User: A tyrosine on a helix, with aliphatic side chains and aspartates nearby, marks this site on a CarD family transcriptional regulator from Anaeroplasma.

The target is: MYNVGDIVIYTLYGICTIQEETMRVFNGADAKYFVLVPLSDAKTRITIPAENPIILSRLHTLMNQDEAKDIIERIPFLENMWIDNDNQRKRDFSDIVKSGDREKILQMMKSIYTHASTLKNKGRKLHVSDEQCMRDGEKLILDELSYVLGKDRLLLAEEIKLKFNIDKD

The starting nanobody is: EVQLVESGGGVVQPGGSLRLSCVASRIIFNKNIVAWYRQTPGNQRDWLATITPAGVPIYADSVKGRFTVSRDNAKNTVYLQMNSLRPEDTALYYCRDANRGYWGQGTLVTVSS

The two are predicted to dock like this:
Amino acid sequence: MYNVGDIVIYTLYGICTIQEETMRVFNGADAKYFVLVPLSDAKTRITIPAENPIILSRLHTLMNQDEAKDIIERIPFLENMWIDNDNQRKRDFSDIVKSGDREKILQMMKSIYTHASTLKNKGRKLHVSDEQCMRDGEKLILDELSYVLGKDRLLLAEEIKLKFNIDKD
Amino acid sequence: EVQLVESGGGVVQPGGSLRLSCVASRIIFNKNIVAWYRQTPGNQRDWLATITPAGVPIYADSVKGRFTVSRDNAKNTVYLQMNSLRPEDTALYYCRDANRGYWGQGTLVTVSS
Repeated sequence: MYNVGDIVIYTLYGICTIQEETMRVFNGADAKYFVLVPLSDAKTRITIPAENPIILSRLHTLMNQDEAKDIIERIPFLENMWIDNDNQRKRDFSDIVKSGDREKILQMMKSIYTHASTLKNKGRKLHVSDEQCMRDGEKLILDELSYVLGKDRLLLAEEIKLKFNIDKD
Repeated sequence: EVQLVESGGGVVQPGGSLRLSCVASRIIFNKNIVAWYRQTPGNQRDWLATITPAGVPIYADSVKGRFTVSRDNAKNTVYLQMNSLRPEDTALYYCRDANRGYWGQGTLVTVSS
């Protein structure tokens, strides 16, 4: 499934290389591990169990150029997923960020952005947890899209926000 | 069927240079992320460099400053320019389509006096 040298995205560590594969003793048995190195910090080493299904579900290969362009063009069609219950929303958004699912992350970001506009009209601010999920989603999405497309992060952020405002009835 | 073909390997003296090429027979290749690896007998393949369709490169620390990856999307070709070669750079060199997982057959580089 994954190999040494693969370029992957792993949760909030962002874009990483799989630097090496190693064996470690875990609970008295040999287990395979990957060592990931983030592109943003070549001195950080992240060791993950290579055969754990939960950890593997948070690991993604990068999009190619066409997939990256396509997901941006689909943003106007993403439906609002805002949940009024704060505790349920916090859990759901946290799970979306951890999943690395780009379309769900963009849907979450669009929902937060839209809700923030509603609150601004009433003189209110976003909940701290929603602001954090927005920042986390921005990091994940912009890191990948900037890398794959070779585009400036600020220009991409502006393009995405413009598409959040497009109403596709 | 997609086939990746590396070329440009050979024998070179320490301090010398070689330029490797990786070309695909069919493509979507110019839309994909391409990576270079090398392998010595009995060892895992070492990742060297990766380049995006937009031409953004990333290098392993072991080759940074000596190796340059580039691409010509019109020719469906990715290059690895290797300078200041050392005997420890002797290996079989592979390219890989990182989005599709395809490997080439490899090209041999030998650095010896």

How do they meet?

Model: All structures and outcomes here are computed, so a gain or loss reflects a predicted interface, not a measured affinity. Numbering is sequential along each chain, with no antibody scheme.

The binder's CDR2 gathers around that tyrosine, target Tyr147. In CDR1, Lys31 forms a salt bridge with target Asp66 and a backbone hydrogen bond with Gln65. CDR3 reaches target Asp6, Leu62 and Asn64, while framework Tyr37 and Trp47 meet target Gly5 and Thr17.

User: What does Ile28Thr do?

Model: Ile28, in CDR1, has no lasting contact with the target. The predicted effect is positive, and this variant becomes the template, the best design so far and the basis for further changes. Thr28 makes no steady contact either, so the contacts do not explain the gain.

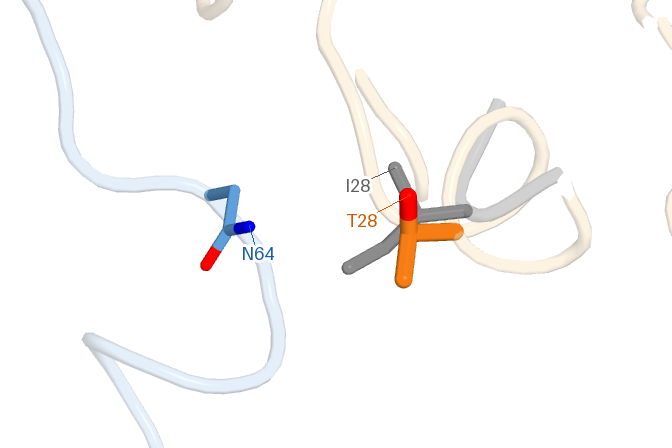
Ile28Thr near target Asn64, with the old side chain in gray, the new one in orange and the target in blue. The close-ups each come from a single predicted structure, whose polar contacts are dashed; a bond that most other predictions lack is treated as absent in the text.

User: What about Arg96Gln?

Model: Arg96, in CDR3, forms a salt bridge with target Asp6. The change brings a large predicted loss, and the binder cannot be placed with confidence. Glutamine is polar but shorter and uncharged, which suggests that the charge pairing matters.

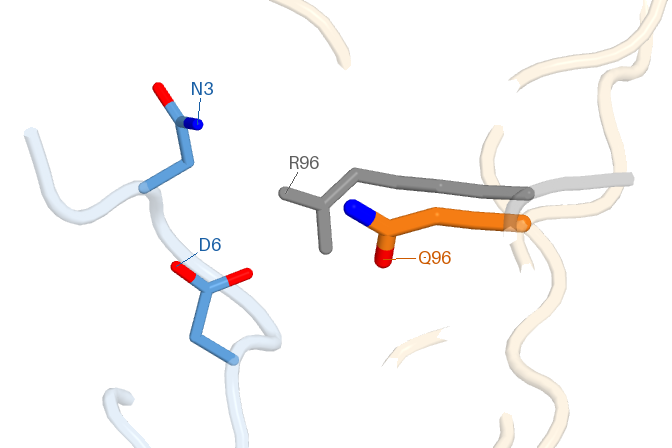
Arg96Gln beside target Asn3 and Asp6.

User: And Thr52Tyr + Ala54Leu?

Model: In CDR2, Thr52 rests against target Tyr147, while Ala54 only grazes target Val148, Leu149 and Gly150. The predicted effect is strongly negative, with no reliable pose. The larger side chains may crowd the end of the target helix, though neither can be blamed alone.

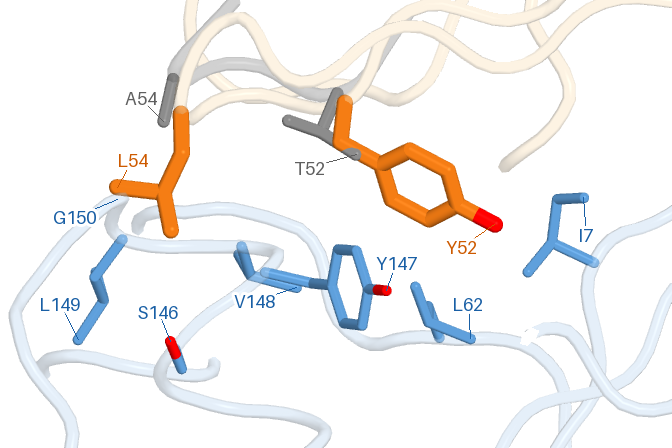
Thr52Tyr + Ala54Leu laid onto the template's pose, near target Tyr147, Val148 and Leu149.

User: How does Ile58Thr + Asn99Ser fare?

Model: Ile58 in CDR2 contacts target Leu39. Asn99 in CDR3 hydrogen-bonds to the backbone of target Leu62 and lies against Asn64. This is a large predicted loss, and the binder's placement becomes uncertain. Threonine offers less nonpolar surface and serine has less reach, so either could be responsible.

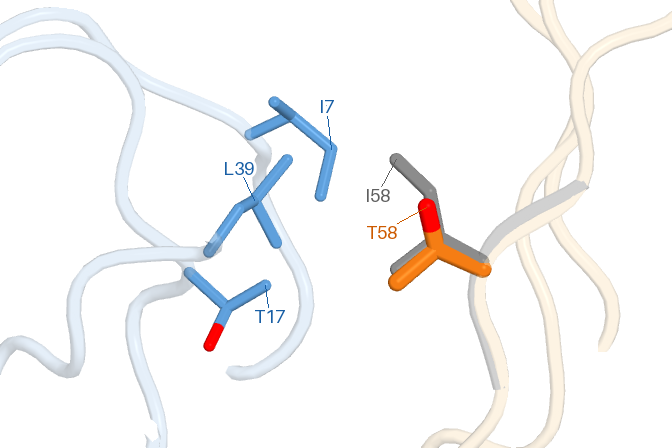
Ile58Thr laid onto the template's pose, with target Ile7, Thr17 and Leu39.

User: What happens with Thr52Leu?

Model: The template's Thr52 leans on target Tyr147. The prediction is essentially unchanged, so threonine stays. Leu52 keeps that contact and also reaches target Leu62. There appears to be room for a moderately larger aliphatic group, but an added contact need not improve a design.

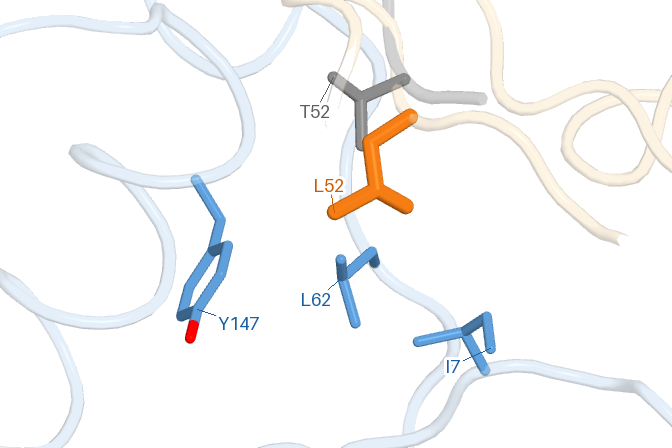
Thr52Leu among target Ile7, Leu62 and Tyr147.

User: What about Val56Leu + Asn99Thr?

Model: Val56 in CDR2 touches target Tyr147, and Asn99 bonds to the backbone of target Leu62 beside Asn64. A large predicted loss follows, without a dependable pose. Both variants replacing Asn99 fare badly, hinting that its amide matters, but each carries a second change.

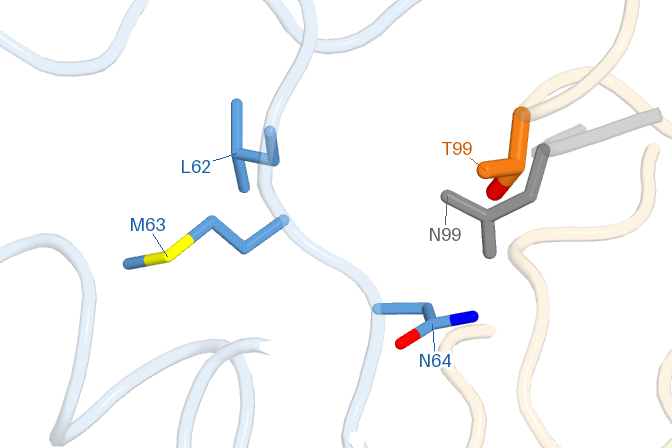
Asn99Thr beside target Leu62, Met63 and Asn64.

User: And Arg96Leu?

Model: This replaces the arginine paired with target Asp6. The predicted effect is sharply negative, and no convincing complex emerges. Since neither polar glutamine nor nonpolar leucine can stand in, the position probably needs arginine's charge, its reach or both.

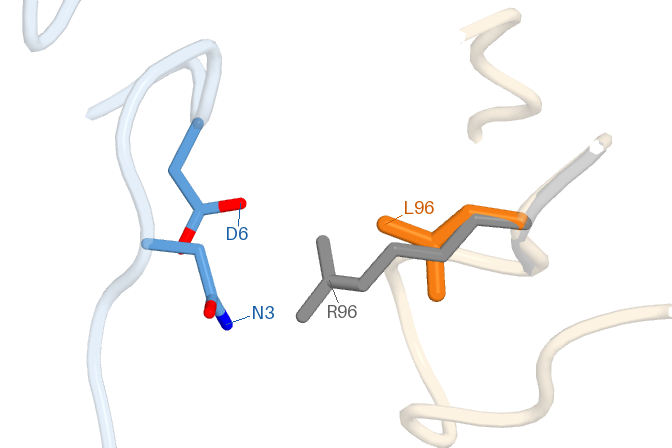
Arg96Leu laid onto the template's pose, near target Asn3 and Asp6.

User: What does Val56Ile + Ala98Gln do?

Model: Val56 sits against target Tyr147, whereas Ala98 in CDR3 has no steady partner. The pair gives a predicted gain and joins Thr28 in the template.

Ile56 retains the tyrosine contact, and Gln98 lies against target Asp6 and hydrogen-bonds to the backbone of Ile7. Binder Arg96 now also touches target Asn3, while binder Lys31 comes near the like-charged target Lys69. Glutamine's new hold on the target strand is a plausible cause, but the two changes are not tested separately.

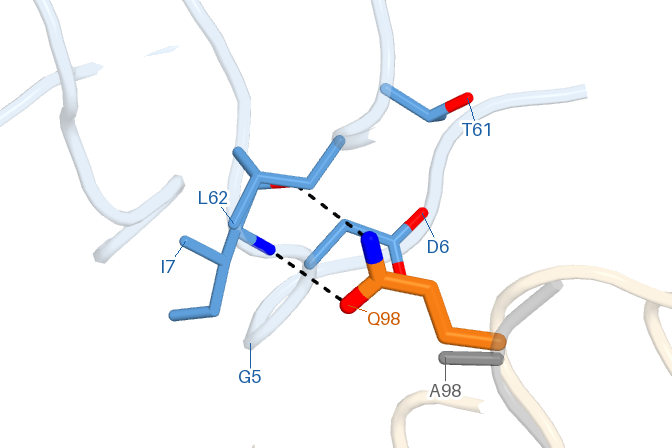
Ala98Gln with target Gly5, Asp6, Ile7, Thr61 and Leu62.

User: How about Asn32Pro + Thr52Arg?

Model: Asn32 in CDR1 hydrogen-bonds to target Asn64. In this template, Thr52 both touches target Tyr147 and bonds to its backbone. The predicted loss is large, leaving no trustworthy pose. Proline removes the amide and constrains the loop, while arginine puts a long, charged chain near nonpolar residues. Either might disrupt the fit.

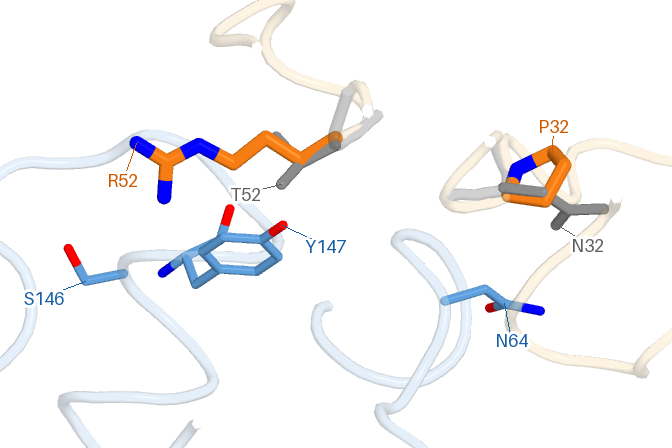
Asn32Pro + Thr52Arg with target Asn64, Ser146 and Tyr147.

User: And Thr50Tyr + Ile56Phe?

Model: These CDR2 residues contact target Ile7 and Tyr147, respectively. Here the predicted effect is strongly negative, and the pose is unresolved. One or both aromatic rings may be too bulky for spaces that suit compact, branched side chains.

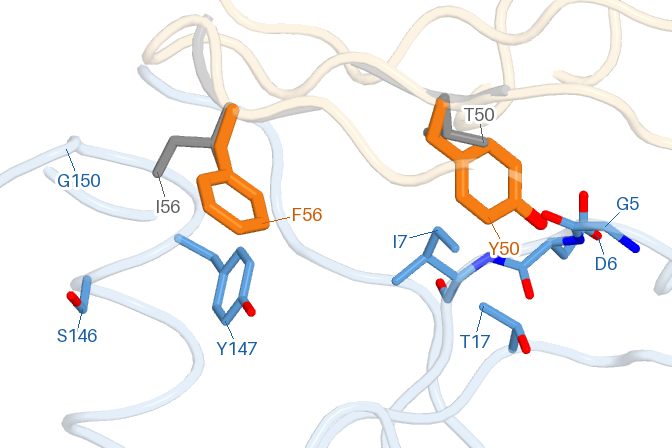
Thr50Tyr + Ile56Phe laid onto the template's pose, with target residues including Ile7, Thr17 and Tyr147.

User: What comes of Thr50Ser + Ala54Thr?

Model: Thr50 meets target Ile7, and Ala54 now rests on target Leu149. The result is a large predicted loss. Ser50 only brushes target Gly5 and Ile7, Thr54 keeps the Leu149 contact, and binder Thr52 loses its hydrogen bond to the backbone of target Tyr147. The missing methyl at 50 may loosen the packing, or the extra bulk at 54 may shift the loop.

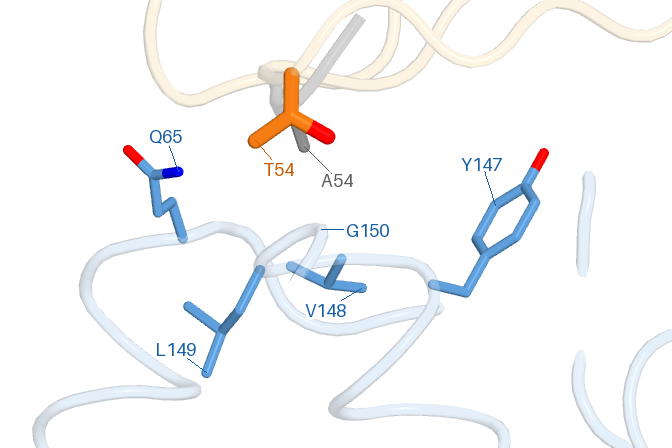
Ala54Thr near target Gln65 and Tyr147 through Gly150.

User: What about Ala54Gly?

Model: Ala54 lies against target Leu149. The predicted effect is negative. Gly54 gains a backbone-to-backbone hydrogen bond with target Val148 but gives up the Leu149 contact, and binder Lys31 is no longer close to target Lys69. The lost methyl, or glycine's greater flexibility, seems to outweigh the new bond.

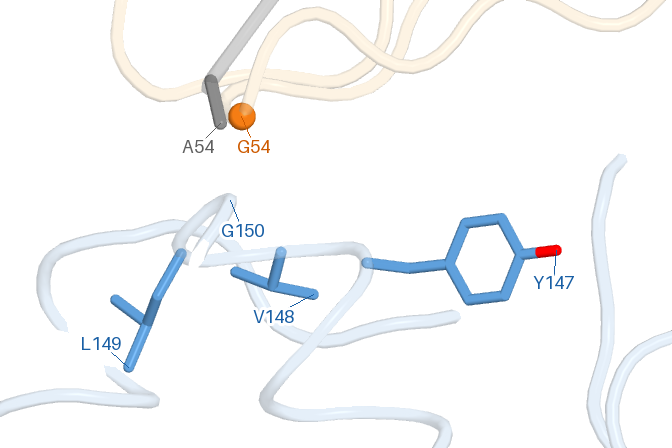
Ala54Gly beside target Tyr147, Val148, Leu149 and Gly150.

User: How does Ile33Asp fare?

Model: Ile33 in CDR1 nestles against target Leu62. A large predicted loss results, with no credible placement. Aspartate likely trades a hydrophobic contact for a charge that is costly to bury against leucine.

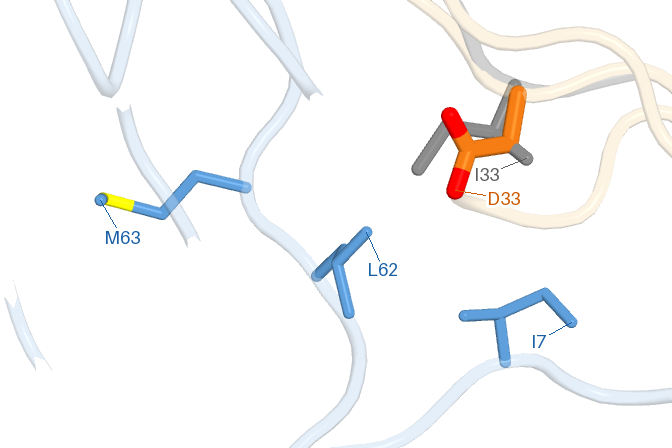
Ile33Asp laid onto the template's pose, with target Ile7, Leu62 and Met63.

User: And Asn32Lys + Ile33Ser?

Model: Asn32 bonds to target Asn64, and Ile33 covers target Leu62. The predicted effect is heavily negative, and the binder has no clear pose. That fits a need for nonpolar surface at 33, although the lysine could also contribute.

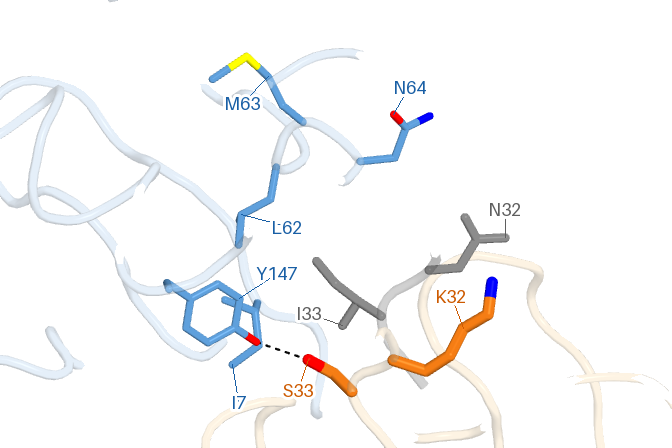
Asn32Lys + Ile33Ser with target residues including Ile7, Leu62 and Asn64.

User: What does Thr52Ser do?

Model: Thr52 touches target Tyr147 and hydrogen-bonds to its backbone. This change yields a predicted gain and enters the template. Ser52 keeps both interactions, and the backbones of binder Ser52 and Ile56 now also hydrogen-bond to that tyrosine. Framework Tyr37 picks up a contact with target Gly5. Dropping the methyl while keeping the hydroxyl may let CDR2 settle more closely around the tyrosine.

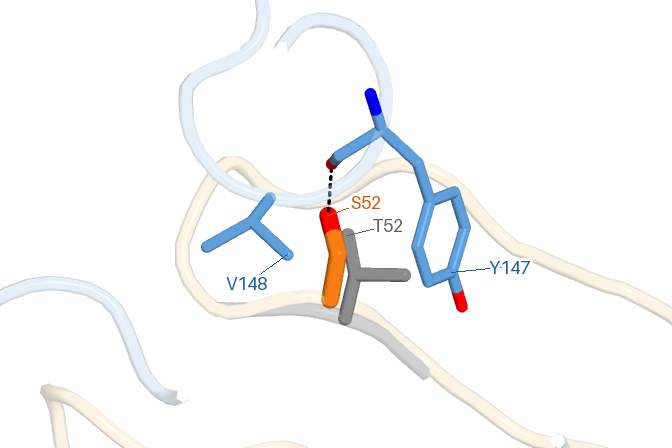
Thr52Ser beside target Tyr147 and Val148.

User: What about Pro53Trp + Ile58Arg?

Model: In CDR2, Pro53 contacts target Gln65 and Val148, while Ile58 spans target Ile7, Leu39 and Tyr147. The predicted loss is large.

Trp53 keeps proline's partners. Arg58 hydrogen-bonds to target Thr17 and the backbone of Pro38 and still touches Leu39, but leaves Ile7 and Tyr147. Binder Ile33 and Trp47 gain contacts, yet Lys31 loses its hold on target Gln65. The binder may be shifting into a poorer fit, driven by either change.

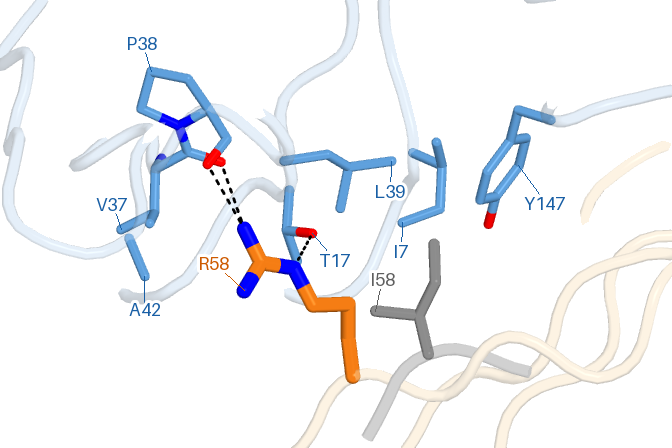
Ile58Arg with target residues including Ile7, Thr17, Pro38, Leu39 and Tyr147.

User: And Pro53Asn?

Model: Pro53 sits against target Gln65 and Val148. The predicted effect is strongly negative. Asn53 still touches the glutamine but swaps packing against the valine for a hydrogen bond to its backbone. Proline's nonpolar ring and its restraint on the loop are probably worth more than that bond.

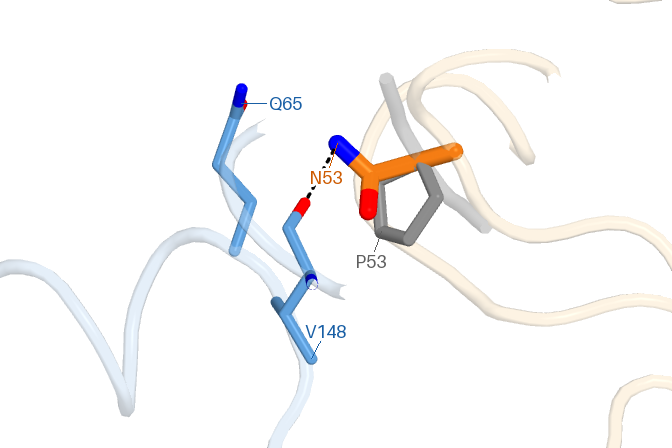
Pro53Asn beside target Gln65 and Val148.

User: Where does that leave the design?

Model: The best design carries Ile28Thr + Thr52Ser + Val56Ile + Ala98Gln. It shows a large predicted gain over the start, and its interface is modelled with confidence.

Its sequence is: EVQLVESGGGVVQPGGSLRLSCVASRITFNKNIVAWYRQTPGNQRDWLATISPAGIPIYADSVKGRFTVSRDNAKNTVYLQMNSLRPEDTALYYCRDQNRGYWGQGTLVTVSS

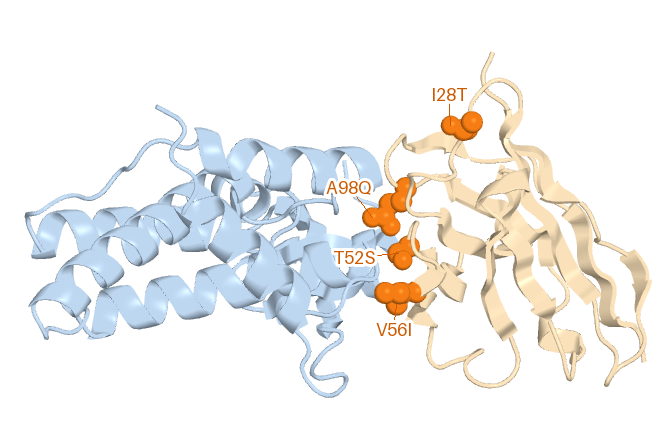
The whole final complex, with the target in pale blue, the binder in pale orange and the side chains that differ from the start as orange spheres.

User: What does this target want from a binder?

Model: The predictions favor a compact CDR2 around target Tyr147, with serine at binder position 52 for hydrogen bonding and isoleucines at 56 and 58 for packing. Binder Pro53 and Ala54 supply small nonpolar surfaces for target Val148 and Leu149, while Thr50 meets target Ile7 and the hydrophobic Ile33 covers target Leu62.

Around that patch, they favor Arg96 opposite target Asp6. The best design also has amides at 32, 98 and 99, bonding to target Asn64 and the backbones of Ile7 and Leu62. Support for these amides, and for the residues at 50, 56 and 58, comes only from paired changes.

The predictions disfavor a neutral residue at 96, aspartate at 33, asparagine at 53 and glycine at 54. Less certainly, they disfavor adding aromatic rings or arginine to CDR2. On this surface, a new hydrogen bond is not expected to help if it costs existing nonpolar packing.